The target is the PTS EIIA type-4 domain-containing protein from Aeromonas.

Target sequence: MEILLISHDGIASGAKKSAELILGPQENLHVIELTAVGGVGGFATKLIQYISSKITTSQNIIIISDLKNGSPYNTAVSYIINNDLADKVSLLTGMNLNMVLETIMLDGDSVTGIELNTVIGTAIDGISMMQPSDYNTAISTGDE

Starting minibinder sequence: MIELEKQLRKVFKKFKKKYGKHDMDYLAERWVVFMYAYMEKNPNASNKETAEYLFKKGSRTSPMLKEVLKELLNQQ

Predicted starting complex, target first:
Amino acid sequence: MEILLISHDGIASGAKKSAELILGPQENLHVIELTAVGGVGGFATKLIQYISSKITTSQNIIIISDLKNGSPYNTAVSYIINNDLADKVSLLTGMNLNMVLETIMLDGDSVTGIELNTVIGTAIDGISMMQPSDYNTAISTGDE
Amino acid sequence: MIELEKQLRKVFKKFKKKYGKHDMDYLAERWVVFMYAYMEKNPNASNKETAEYLFKKGSRTSPMLKEVLKELLNQQ
Repeated sequence: MEILLISHDGIASGAKKSAELILGPQENLHVIELTAVGGVGGFATKLIQYISSKITTSQNIIIISDLKNGSPYNTAVSYIINNDLADKVSLLTGMNLNMVLETIMLDGDSVTGIELNTVIGTAIDGISMMQPSDYNTAISTGDE
Repeated sequence: MIELEKQLRKVFKKFKKKYGKHDMDYLAERWVVFMYAYMEKNPNASNKETAEYLFKKGSRTSPMLKEVLKELLNQQ
């Protein structure tokens, strides 16, 4: 299983750095970012090279993008659809650290829509506003 | 809390000094979730079978987690 993080410059590389701080180095975790210098053309060239090289040696590629309908996301969607790669390449969006970590920690024998829905669920569950009442656990509610 | 969960949490705590730059508290919580998910899917699994699953998962993830979860497996 191969994992590619794609984003505007800074988000994917930061997520890889944080994930590897927690889990240690990950040989199957790569990053391609849209940079001002490379532009969308440079991004697309790197993306195509990555997918082409990995699809011949791996059964599953999981791509995680930062922003739905952003240029990294749209470039990936266009390439996957136009080349009929949806059977081998899955694309997640709305990247956060929980999503990246849970994807790395997948069992890896086979990656199904069920497992990816679980990854998405974990990513969503990690997004909330702190509620002070969640931390007010005094036993004042015991009335025996 | 079941005994295997207590052992799992203690093993992660044991390695906090050696692996202090990793987030061992976060990893302990995630491995507890994976343990209960496995047991729910495999209700007849022994503690040893569950520990073997957790060890294989850790071994795929990193050398650090392989070491930590081998300790859990060795206690079974």

All structures and changes in binding described here were computed, and none was checked by measurement.

## Design 1: positions 22 and 33

With H22N and V33K, predicted binding improved over the starting design. In a binder loop, H22 had hydrogen-bonded to the backbone of target L21 and I22, and the smaller asparagine did the same. Position 33, on helix 2, made no lasting contact as valine or lysine. Elsewhere, binder Y26 and R30 gained hydrogen bonds to target N98 and T122, respectively, and binder L27 reached target L23. Helix 2 may have settled more closely, though neither replacement could be credited alone. Both were carried forward.

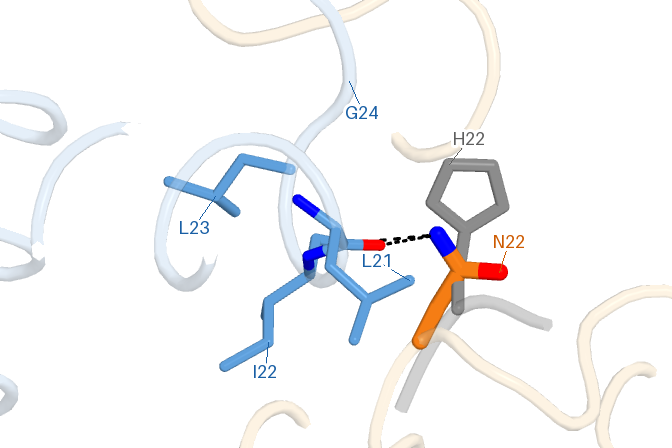
H22N beside target L21, I22, L23 and G24, with the old side chain gray, the new one orange and target residues blue. Here and below, any dashes link polar atoms that lie close in one sampled model; the text counts only contacts that most of the models share.

## Design 2: positions 21 and 34

After K21E and F34I, predicted affinity was far lower than that of the best design so far. Binder K21 had rested against target L21, and F34, on helix 2, against target E102 and M105. The new design had no reliable modelled pose. Isoleucine may have been a poor substitute for a broad ring lying on methionine, but the charge reversal at position 21 could also have mattered.

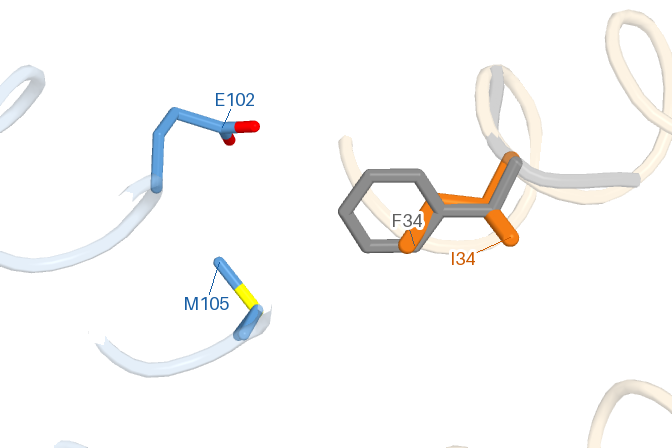
F34I with target E102 and M105.

## Design 3: positions 41 and 60

The design carrying K41Q and R60Y was predicted to bind much more loosely. Binder position 41 stayed clear of the target. On helix 3, R60 had lain along target D107 and G108 and formed a salt bridge with D109. Tyrosine packed against target L106 and D107 and kept the hydrogen bond to the D107 backbone, but could not pair charges. Binder Y53 also lost D107, and L27 lost target L23. This acidic loop appeared to suit arginine better than a neutral ring.

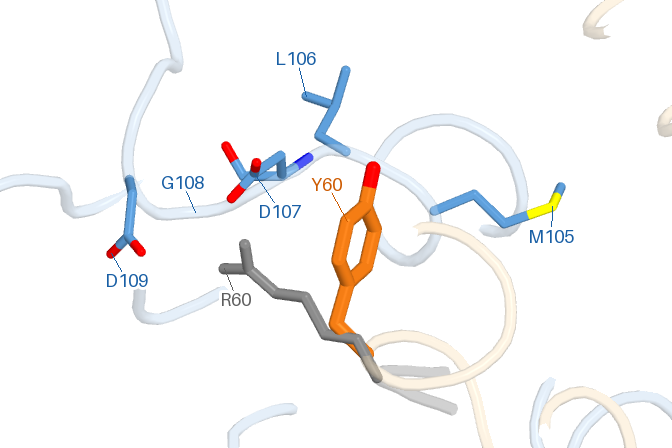
R60Y beside the target stretch from M105 to D109.

## Design 4: positions 22 and 61

N22I and T61Y gave a much worse predicted binder. No dependable pose emerged. Isoleucine lacked the amide with which binder N22 could hydrogen-bond to the target backbone. On helix 3, T61 had fitted against target L23 while its backbone bonded to target Q26, and tyrosine may have been too bulky for that space.

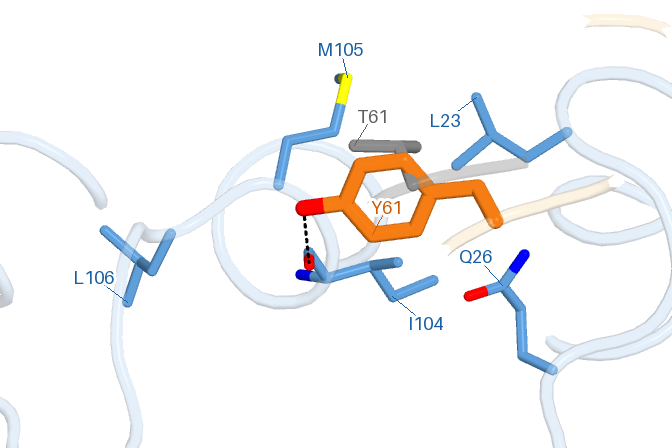
T61Y among target L23, Q26, I104, M105 and L106.

## Design 5: positions 61 and 62

Predicted binding after T61S and S62F was far worse than that of the best design so far. Without threonine's methyl group, binder S61 only grazed target L23, P25 and Q26. In the following loop, F62 packed against target L23 but gave up serine's hydrogen bond to its backbone. The contacts gained by binder Y26, L27 and R30 in design 1 also vanished, suggesting that disturbing this corner affected helix 2 as well.

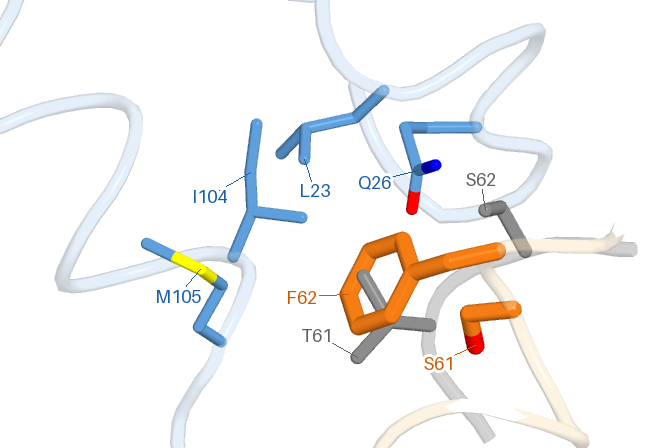
T61S and S62F near target L23, Q26, I104 and M105.

## Design 6: positions 57 and 60

With K57R and R60L, predicted binding weakened sharply. Binder K57 had hydrogen-bonded to the backbone of target M105 and paired with D107, while R60 had engaged target D107 through D109. The design could not be placed with confidence. K57R preserved a positive charge, so the likelier culprit was R60L, which offered the acidic loop neither charge nor side-chain hydrogen bonds.

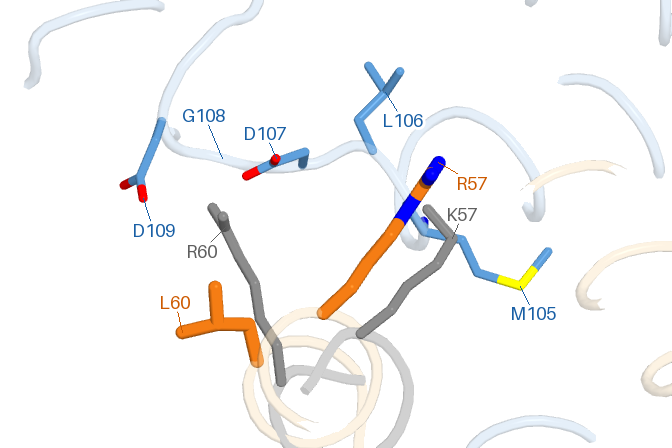
K57R and R60L alongside target M105, L106, D107, G108 and D109.

## Design 7: positions 22, 34, 41 and 53

After N22Y, F34N, K41Y and Y53E, computed affinity was far lower. No convincing complex formed in the model. The binder lost the small amide facing target L21 and I22, and the ring covering target E102 and M105. Y53E also put an acid where tyrosine had hydrogen-bonded to target D107, inviting repulsion. Binder K41 had made no lasting contact. The separate effects could not be untangled.

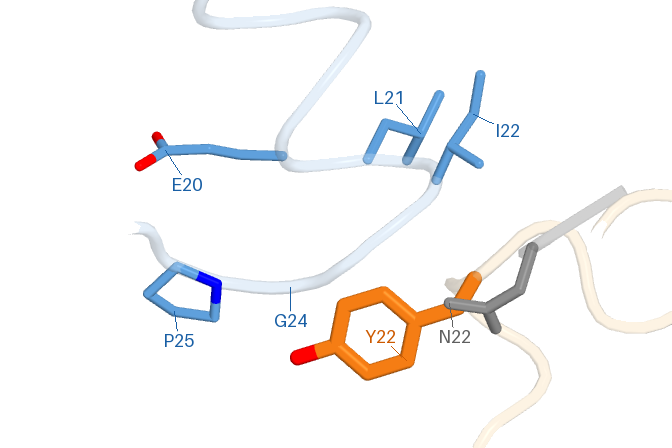
N22Y near target E20, L21, I22, G24 and P25.

## Design 8: positions 21 and 61

The design carrying K21T and T61V was predicted to bind more tightly. Binder T21 packed against target L21, as lysine had. Valine, shaped like threonine but with a methyl in place of the hydroxyl, kept the contact with target L23 and the backbone hydrogen bond to Q26, and added packing against M105. A small nonpolar side chain plausibly suited this leucine and methionine surface, although the replacements were not tested separately. Binder S62 lost its hydrogen bond to target L23, yet this became the best design so far.

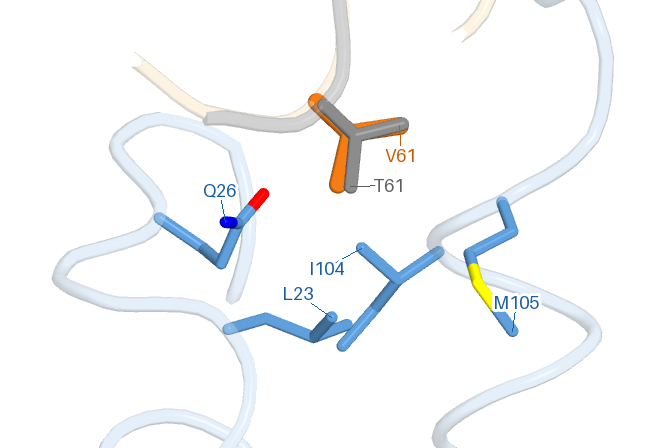
T61V among target L23, Q26, I104 and M105.

## Design 9: positions 30, 53, 60 and 64

R30L, Y53L, R60K and M64K yielded a much poorer predicted binder. Its pose was uncertain. Leucine could reproduce neither binder R30's salt bridge to target E102 nor its hydrogen bond to T122. Binder Y53 and R60 had both engaged target D107, and M64, on helix 4, had only brushed target I22. Removing so much polar recognition together probably contributed to the decline.

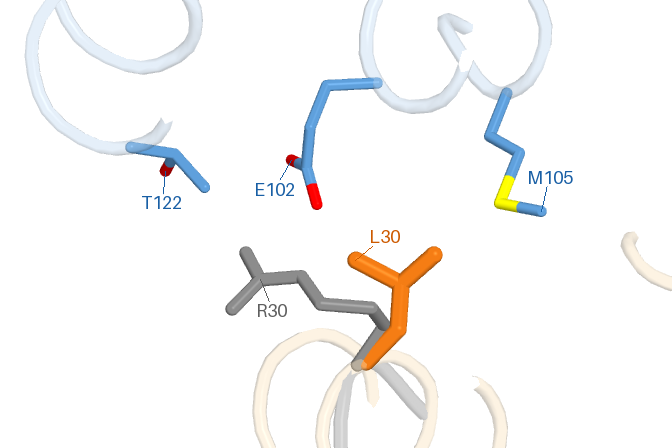
R30L with target E102, M105 and T122.

## Design 10: positions 31, 34, 37 and 48

Predicted binding after W31F, F34Y, A37D and K48L was better than that of the best design so far. On helix 2, W31 had scarcely reached target M105, whereas the smaller phenylalanine packed against it. Binder Y34 preserved the ring's contacts with target E102 and M105 and added a hydrogen bond to E102, plausibly through its new hydroxyl. Binder positions 37 and 48 stayed off the interface.

Binder V61 also reached target I104, and S62 regained its bond to target L23. Meanwhile binder L27 lost target L23, and Y53's hydrogen bond and K57's salt bridge to target D107 disappeared. The two rings offered the readiest explanation for the net gain, but neither was isolated. All four replacements were carried forward.

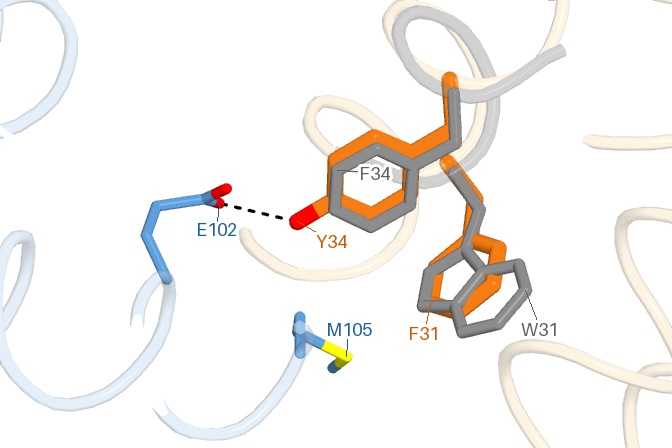
F34Y and W31F facing target E102 and M105.

## Design 11: positions 22 and 27

With N22D and L27F, predicted binding weakened. Binder F27 extended leucine's packing from target I22 to L23 and M105, but D22 lost hold of the target. Aspartate resembles asparagine in size, yet its charged side chain cannot donate hydrogen bonds to backbone carbonyls. Binder T21 and D23 also left target L21 and I22, and Y26 lost target N98. The broader packing apparently failed to compensate for a detached loop.

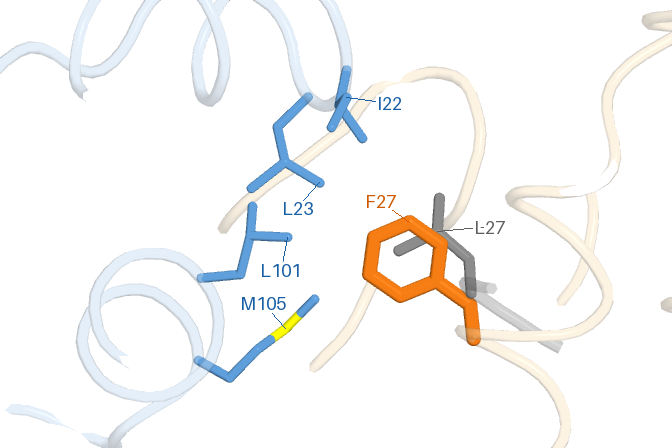
L27F among target I22, L23, L101 and M105.

## Design 12: positions 26, 27, 57 and 65

After Y26A, L27F, K57Y and L65T, expected affinity was far lower. No trustworthy pose was found. Alanine removed the binder tyrosine that had bonded to target N98 and covered L101, while K57Y replaced the lysine bonded to the target M105 backbone. Binder L65 had been marginal, and F27 had allowed a pose in design 11, so suspicion fell mainly on positions 26 and 57.

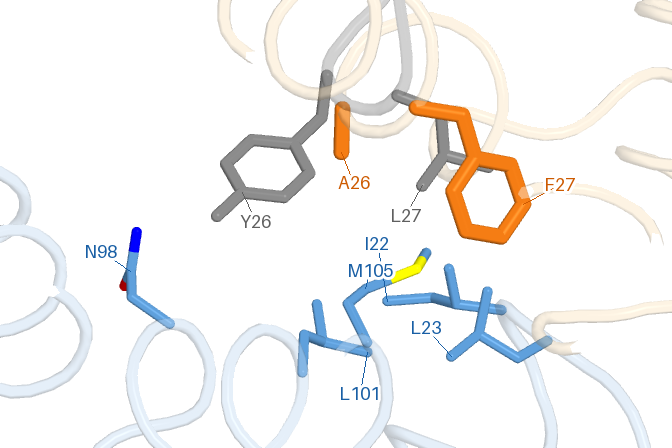
Y26A and L27F, laid onto the earlier design's pose, with target I22, L23, N98, L101 and M105.

## Design 13: positions 2 and 74

The design carrying I2S and N74K was predicted to bind about as well as the best design so far. Both positions lay near the ends of the binder chain, and neither held a target contact before or after, consistent with the neutral result. The replacements were not kept.

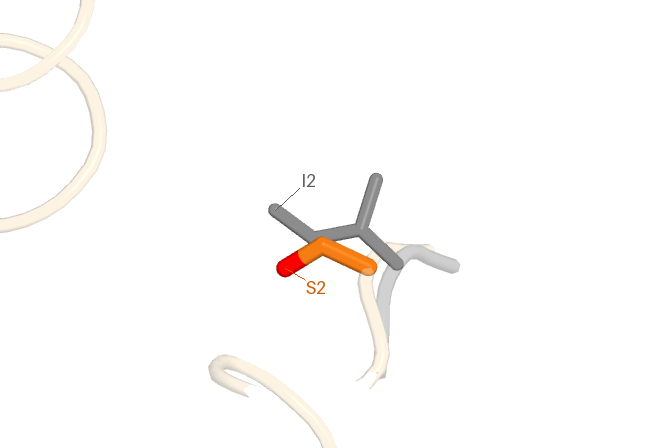
I2S, with no target residue near enough to be drawn.

## Design 14: positions 26 and 60

Y26L and R60K made for a much worse predicted binder. Binder L26 lost the hydrogen bond to target N98 and hardly reached L101. Binder K60 formed a salt bridge with target D107 but lacked arginine's hydrogen bonds to the M105 and L106 backbone. Nearby, binder R30 shifted from target T122 to N98, V61 shifted from target I104 to L23, and D23 left target I22. Preserving only hydrophobicity at 26 and charge at 60 seemed insufficient.

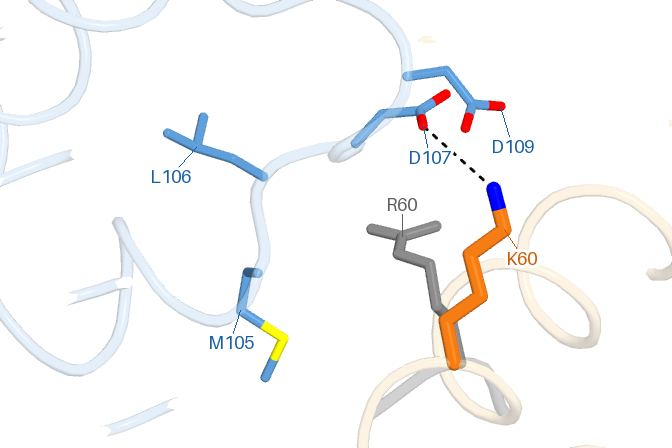
R60K beside target M105, L106, D107 and D109.

## Design 15: positions 30, 34, 62 and 64

Predicted binding after R30P, Y34F, S62N and M64Y fell far below that of the best design so far. The model gave no secure placement. The binder lost both side chains that made polar contacts with target E102, and proline may also have distorted helix 2. S62N altered the binder residue bonded to the target L23 backbone, and M64Y added bulk near target I22.

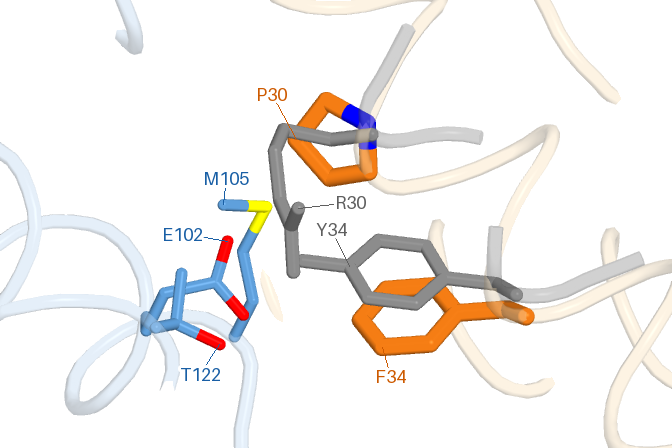
Y34F and R30P with target E102, M105 and T122.

## Design 16: positions 22, 30, 31 and 60

With N22L, R30N, F31W and R60Y, predicted binding dropped steeply. The pose was unresolved. Binder W31 had been accommodated in earlier designs, which pointed toward the other replacements. Leucine could not offer an amide to the target L21 and I22 backbone, asparagine could not form a salt bridge with target E102, and tyrosine displaced the arginine holding the target M105 and L106 backbone.

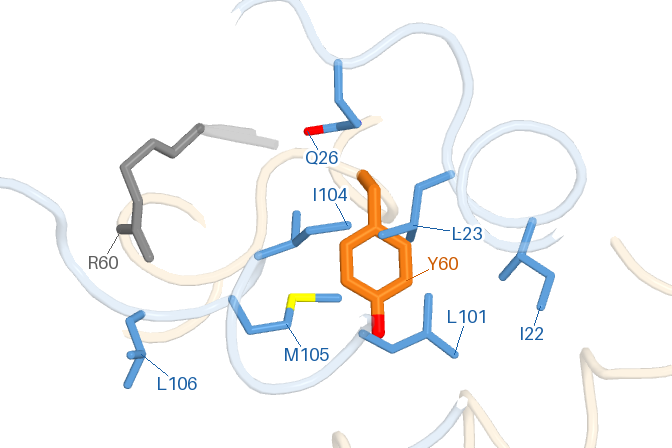
R60Y, laid onto the earlier design's pose, with target residues including L23, Q26, I104, M105 and L106.

## Design 17: positions 30 and 34

After R30E and Y34F, predicted affinity was lower. Binder E30 placed a negative charge close to target E102, where arginine had formed a salt bridge, and lost the bond to T122. Binder F34 retained target M105 but not E102. Binder Y53 and K57 recovered their bonds to target D107 and V61 moved from target I104 to L23, while Y26 lost target N98 and F31 lost M105. Repulsion at E102 probably contributed, though the missing hydroxyl may have mattered too.

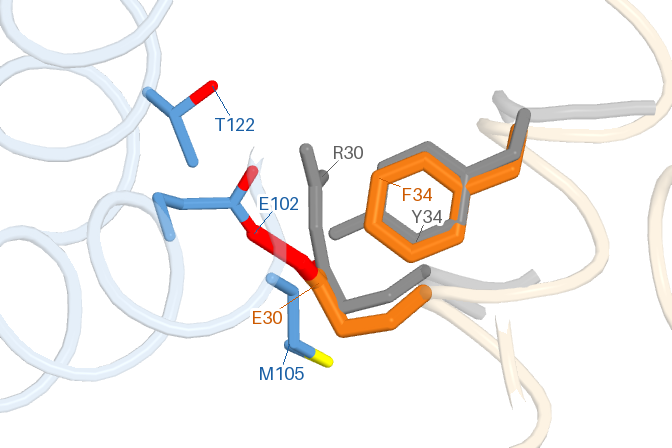
Y34F and R30E facing target E102, M105 and T122.

## Design 18: positions 27 and 60

The design carrying L27A and R60K was predicted to bind far more loosely. Binder A27 was apparently too short to reach target I22. As in design 14, K60 gained a salt bridge to target D107 but lost the M105 and L106 backbone. Binder T21, R30 and V61 also lost target L21, T122 and I104, respectively. The recurrence suggested that arginine's broad guanidinium group mattered beyond its charge, although R60K was never tried alone.

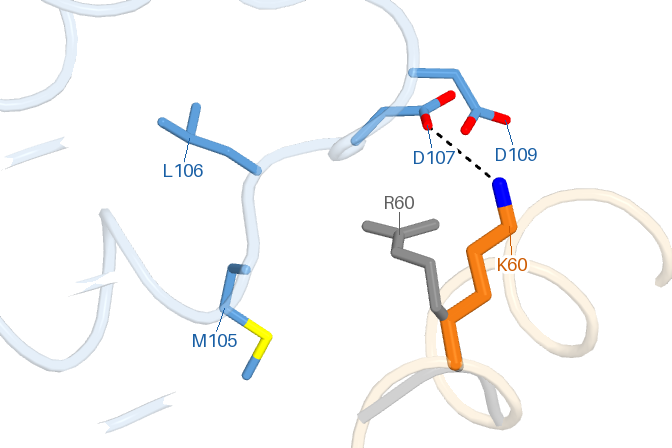
R60K near target M105, L106, D107 and D109.

## What the target wanted

Design 10 was the best overall and was predicted to bind far better than the start, with a confidently modelled interface. It carried H22N, V33K, K21T, T61V, W31F, F34Y, A37D and K48L.

Final sequence: MIELEKQLRKVFKKFKKKYGTNDMDYLAERFVKYMYDYMEKNPNASNLETAEYLFKKGSRVSPMLKEVLKELLNQQ

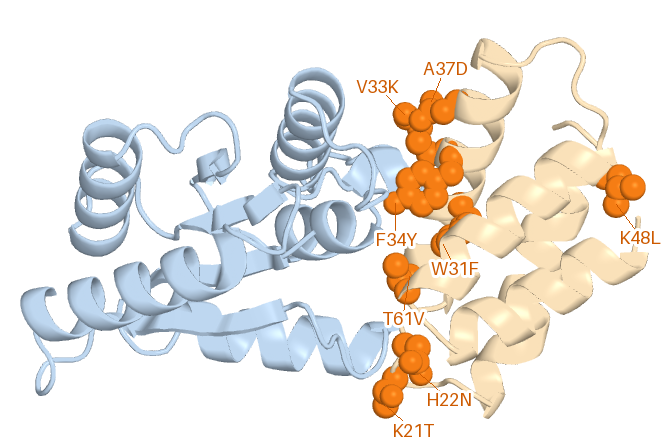
The whole final complex, with the target pale blue, the binder pale orange and side chains that differ from the start as orange spheres.

The predictions favored nonpolar packing bordered by well-placed polar groups, though replacements always came in combination and individual preferences remained inferences. For packing, they favored binder L27 against target I22, aromatic rings at binder positions 31 and 34 over target M105, and a compact valine at 61 against target I104 and M105.

For polar recognition, they favored a small hydrogen-bond donor, N22, at the target L21 and I22 backbone, with T21 and D23 packing alongside. Binder Y26 served both target N98 and L101, R30 held target E102 and T122, and Y34 also bonded to E102. Binder K57 and R60 gripped the target backbone around M105 and L106, and S62 that of L23.

The predictions argued against an acid or a bulky hydrophobic residue at binder position 22, smaller side chains at 26 and 27, and losing the ring at 34. Every design that replaced R30 or R60 fared worse, even with lysine at 60. Extra salt bridges to target D107 did not rescue designs that had lost other contacts.